Engineer: The surface to cover is a stretch of β-sheet, with nearby loops and helical residues, on a bacterial HotDog ACOT-type domain-containing protein.

The target sequence is: MLGFSKSNNIMKAKFPDESKTIQTDIVLPADTNSLDNLFGGELLARMDKVASIAAIKHSENVVVTASINNVSFGEPVPNGSILTIEAKVSRAFRTSMEVFIDVWKQNKTHPQKYKVNEAIYTFVAVNKEENQ

The starting minibinder is: MDDMTLQELIDALIAEGGWRQETEDGDIALFDPDGEPVLSIDTRRIADDERIRAALREELAEVRAAQ

Structure prediction before any mutation:
């Protein structure tokens, strides 16, 4: 009991690059507000999904979102924009992971990408030992 | 150890605590004395390393208290 097995260490990946996760999608009318821009809450939900995958890749465990920090307020994302969300674990210590998220937009007719925002989402890996 | 840089903290953990560092393309991985990967850092994504340094200070303090 005391001095439990080191199998409770749930950080499996060594380097941040192993967690890199990228999602690209198009903003559709159903996800926009009355000004024809992506809802802020929808953007945050998409960011959480991509970041949680990065955390799962790094820990190889189930994760829960513990906090959302350092969200920069970025440019509006119009309907029809191509939205790219890139997430990567930037710091991990034992059960805790910080995931850095970059969000970019581009006009569907132009190749230039514009930064929308960035954020740090914190995840905690869930220990699955007792019920296995 | 309040003023130690990130690298000074890592070096101390290696020298005093038996930790090991690997680096790859701007990324740092730290392993405890048992060889478990316990810290991963993307140095290109951190403009502010205060939270990392605080965590490493706690680890170093535990190493020194065990001596």

Analyst: All structures and binding effects here are computed rather than measured, so they may be mistaken.

Engineer: What does Ile52→Thr do, in the binder's second helix?

Analyst: Predicted binding is much stronger, and this becomes the reference. The starting design has no reliable placement, whereas Thr52 hydrogen-bonds to target Arg91. Its hydroxyl probably gives that arginine a partner that isoleucine cannot offer.

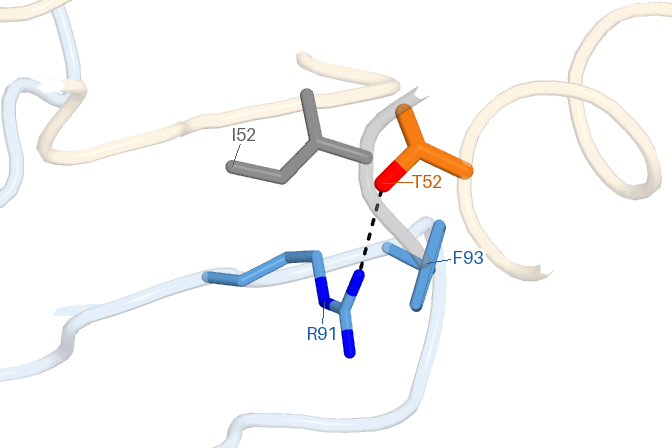
Ile52→Thr near target Arg91 and Phe93, with the old side chain gray, the new one orange and target residues blue. Each close-up shows one of several predicted models, with close polar atoms joined by dashes; a bond that most other predictions lack is treated as absent in the text.

Engineer: And Ile46→Met, in a binder loop?

Analyst: Computed binding goes down. Both residues rest against target Ser90 and Arg91, so the contacts don't explain it. The longer, more flexible methionine may fit less neatly.

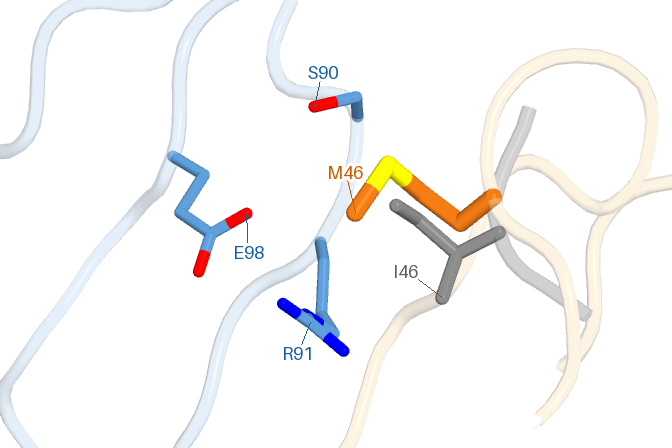
Ile46→Met beside target Ser90, Arg91 and Glu98.

Engineer: What about Gln21→Glu and Thr23→Asn in the first strand, with Asp27→Glu in the second?

Analyst: Together they are expected to enhance affinity, and all three enter the reference. Position 21 makes no lasting contact, and 23 only grazes target Phe15, before and after. Glu27 keeps the hydrogen bond to target Asp17's backbone and adds a salt bridge to Lys88, though it nears Asp17's like charge. Binder Asp49 loses its bridge to Arg91. Glutamate's extra reach may help, but no mutation can be credited alone.

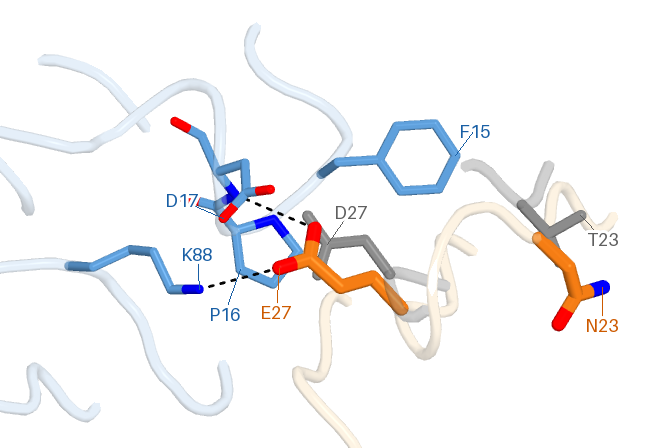
Asp27→Glu and Thr23→Asn with target Phe15, Pro16, Asp17 and Lys88.

Engineer: How does Ile46→Thr fare?

Analyst: Predicted affinity is essentially unchanged, so Ile46 stays. Threonine still touches target Arg91 and hydrogen-bonds to the Ser90 backbone. Given the methionine result, a compact, branched shape may matter more than hydrophobicity.

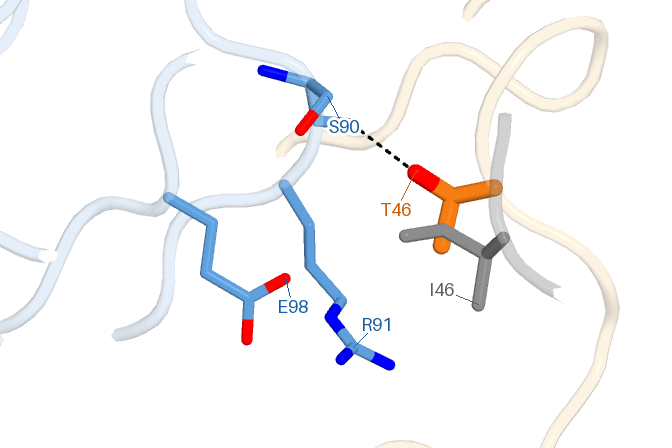
Ile46→Thr near target Ser90 and Arg91.

Engineer: What happens with Ala29→Leu, in the second strand?

Analyst: Predicted binding is weaker. Leucine adds target Ala13 to alanine's contacts with Lys14 and Phe15, but binder Glu22 leaves Phe15 and binder Asp32 loses its salt bridge to Arg94. The added bulk seems to disturb contacts elsewhere.

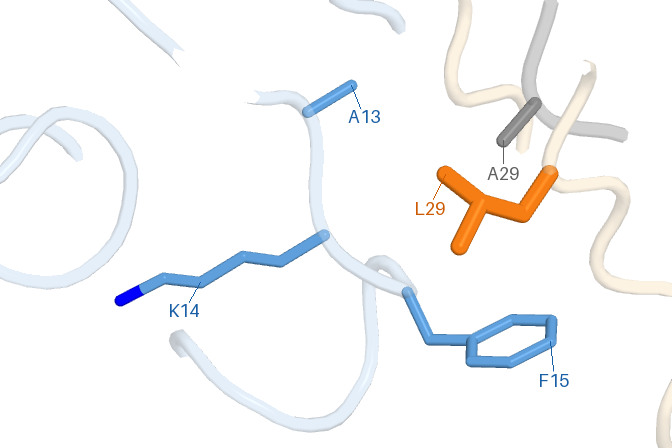
Ala29→Leu with target Ala13, Lys14 and Phe15.

Engineer: And Asp42→Ser, in the third strand?

Analyst: Computed binding goes down sharply. Serine keeps the backbone pairing with target Ser90 and the contact with Pro16, but gives up the salt bridge to Lys88. That suggests the charge matters beyond the strand pairing.

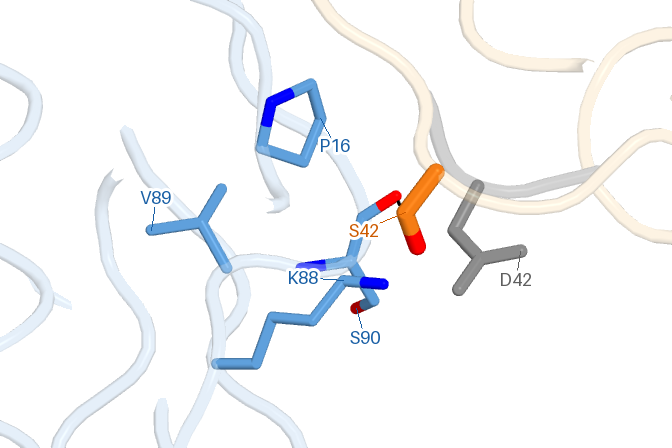
Asp42→Ser near target Pro16, Lys88 and Ser90.

Engineer: What does Glu27→Phe do?

Analyst: It is expected to reduce affinity greatly. The ring lies against target Phe15 and Pro16, but the Lys88 bridge and the hydrogen bond to Asp17 disappear, and binder Arg45 now sits near Lys88's like charge. Nonpolar contact apparently cannot replace an acid here.

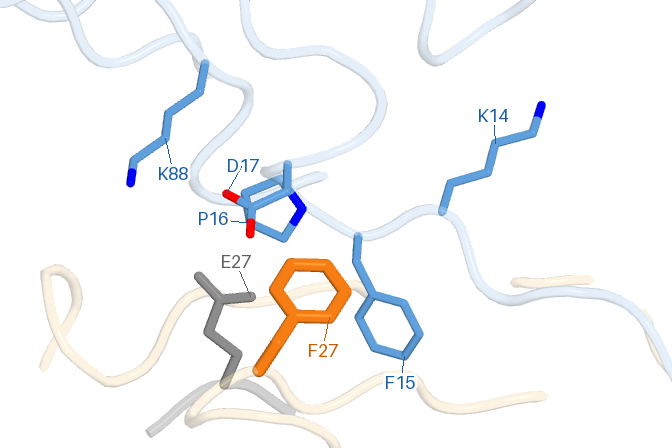
Glu27→Phe with target Phe15, Pro16, Asp17 and Lys88.

Engineer: Suppose one step combines Glu24→Trp, Glu27→Gln and Arg44→Phe?

Analyst: Predicted affinity decreases steeply, and the binder's placement becomes uncertain. In the reference, first-strand Glu24 touches target Phe15, Glu27 bridges to Lys88, and loop residue Arg44 has no consistent partner. Losing the charge at 27 could contribute, but the effects can't be separated.

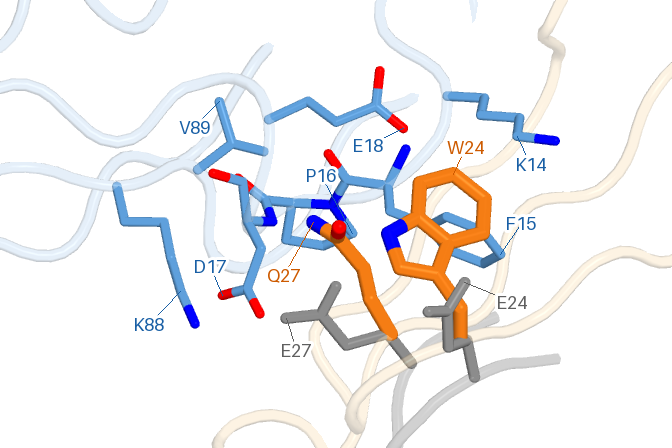
Glu27→Gln and Glu24→Trp laid onto the reference pose, near target Phe15, Asp17 and Lys88.

Engineer: What about Glu59→Met, in the second helix?

Analyst: Predicted binding is far weaker, with no dependable arrangement of the chains. Glu59 forms a salt bridge with target Arg94, and methionine presumably offers similar length without the necessary charge.

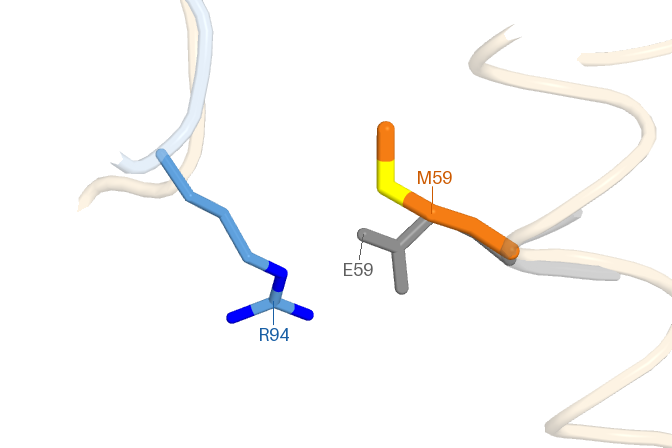
Glu59→Met laid onto the reference pose, beside target Arg94.

Engineer: And Glu22→Leu, in the first strand?

Analyst: Computed binding goes down a long way, and the model no longer settles on a pose. Glu22 lies along target Lys14 and Phe15 and pairs with the lysine's charge. Leucine cannot make that polar interaction, a plausible cause.

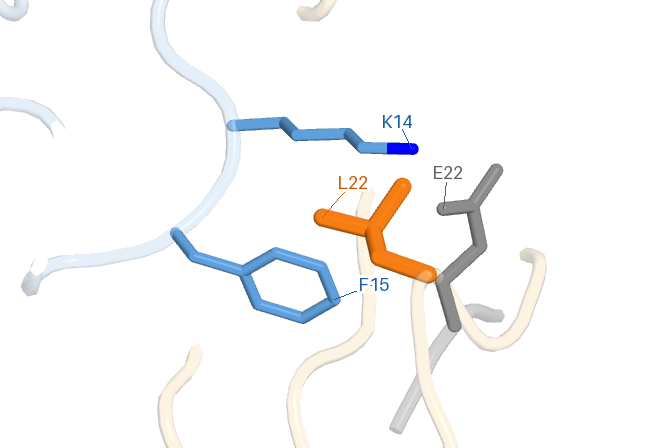
Glu22→Leu laid onto the reference pose, near target Lys14 and Phe15.

Engineer: How does Glu59→Asp compare?

Analyst: Predicted affinity decreases greatly. The binder shifts, with Asp59 bridging to target Arg91 and touching Phe93 instead of pairing with Arg94. Binder Asp32 and Val38 also lose contact with Arg94. Charge alone seems insufficient, so glutamate's length probably matters too.

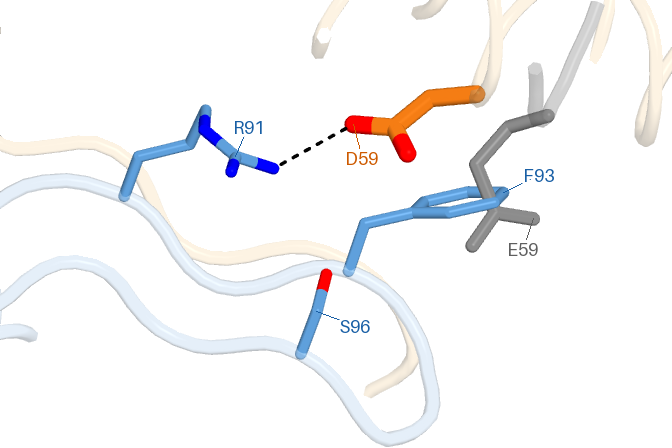
Glu59→Asp with the old binder laid onto the new pose, near target Arg91 and Phe93.

Engineer: What does Phe31→Glu do, in the second strand?

Analyst: Predicted binding is stronger, making this the reference. Phenylalanine leans on target Lys14, while glutamate hydrogen-bonds to the Ala13 backbone, and binder Ala29 gains contact with Ala13 too. A polar group may suit this lysine-bearing loop better than a ring.

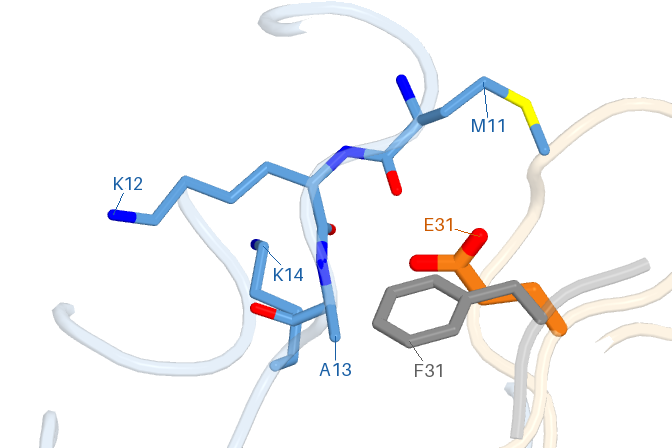
Phe31→Glu with target Lys12, Ala13 and Lys14.

Engineer: And Ile46→Thr on this background?

Analyst: Computed binding holds roughly level, and Ile46 remains. Threonine again trades a nonpolar contact with target Ser90 for a hydrogen bond to its backbone, apparently an even exchange.

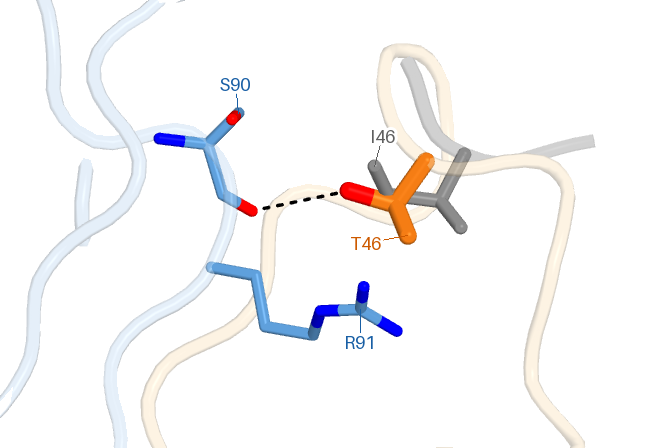
Ile46→Thr beside target Ser90 and Arg91.

Engineer: What about Trp19→Asp, in the loop before the first strand?

Analyst: That is expected to reduce affinity severely, and the docking becomes unreliable. Trp19 only brushes target Arg94, so its contacts explain little. The large ring may support the binder's own fold.

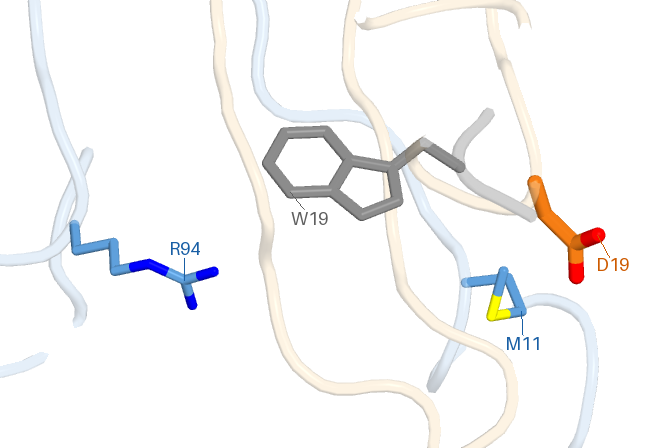
Trp19→Asp laid onto the reference pose, near target Met11 and Arg94.

Engineer: And Ile41→Thr, in the third strand?

Analyst: Predicted binding is much weaker, without a trustworthy pose. Ile41 rests against target Arg91. Threonine keeps the branching but is smaller and polar, so it may weaken that contact or the binder's core.

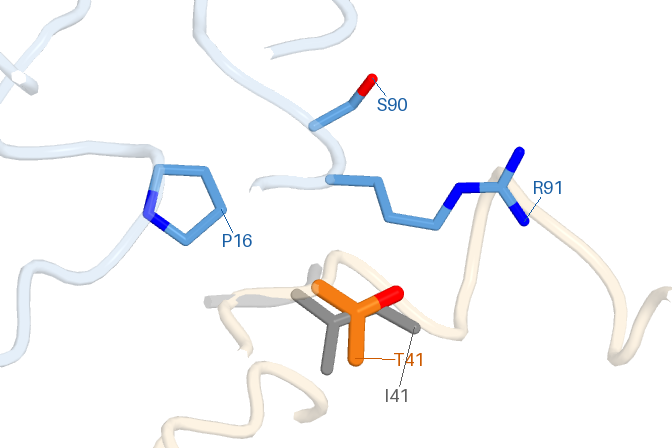
Ile41→Thr with target Pro16, Ser90 and Arg91.

Engineer: What happens with Glu59→Arg?

Analyst: Predicted affinity decreases drastically, and no clear binding mode emerges. A positive charge replaces the acid that pairs with target Arg94, and probably repels it. With methionine and aspartate, this points to a need for both charge and reach.

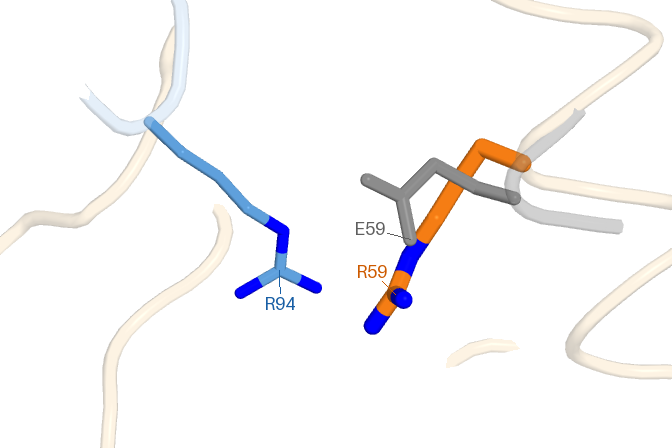
Glu59→Arg laid onto the reference pose, beside target Arg94.

Engineer: What about Ser40→Gln in the third strand, with Arg51→Phe and Thr52→Leu in the second helix?

Analyst: Computed binding goes down heavily, leaving the placement in doubt. In the reference, Ser40 hydrogen-bonds to the backbones of target Lys14 and Ala92 and touches Pro16. Arg51 bridges to Glu98, though close to Arg91's like charge, and Thr52 bonds to Arg91. Glutamine may crowd the site, and the nonpolar replacements cannot make those helix interactions, but each mutation's share is unknown.

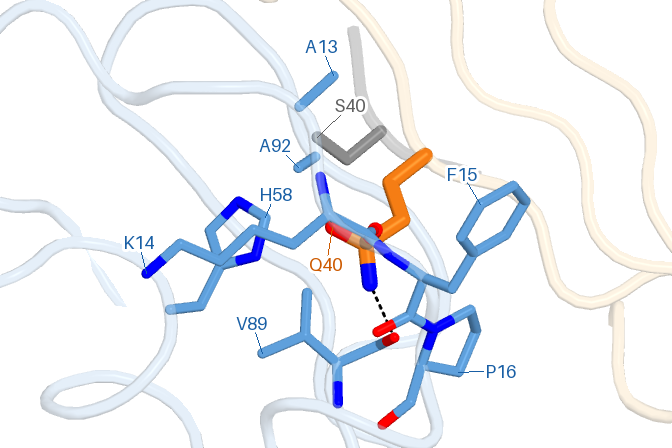
Ser40→Gln with target Lys14, Pro16 and Ala92.

Engineer: Which design comes out best overall?

Analyst: The one carrying Gln21→Glu, Thr23→Asn, Asp27→Glu, Phe31→Glu and Ile52→Thr. Its predicted binding is far stronger than the start's, and its interface is modelled with confidence.

Its sequence is: MDDMTLQELIDALIAEGGWREENEDGEIALEDPDGEPVLSIDTRRIADDERTRAALREELAEVRAAQ

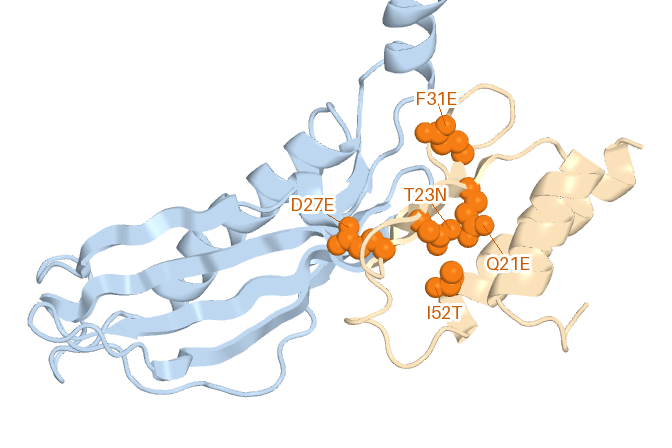
The whole final complex, with the target pale blue, the binder pale orange and side chains that differ from the start as orange spheres.

Engineer: So what does this target want from a binder?

Analyst: The predictions favor a paired strand surrounded by well-placed polar groups. Binder Val38, Ser40 and Asp42 make backbone hydrogen bonds with target Arg94, Ala92 and Ser90. Around them, binder Glu27 and Asp42 meet target Lys88, while Asp32 and Glu59 meet Arg94, with glutamate preferred at 59. Binder Arg45 and Arg51 pair with target Asp102 and Glu98, though neither is tested alone.

Near target Arg91, they favor threonine at binder position 52, isoleucine at 41, and isoleucine or threonine at 46. Along target Ala13 to Phe15, they favor a small residue at binder position 29 and glutamates at 22 and 31. Binder Trp19 is worth keeping despite its slight contact. The changes to avoid are removing the acids that face Lys88 and Arg94, shortening or reversing the charged side chain at 59, and putting longer nonpolar side chains at 29 or 46.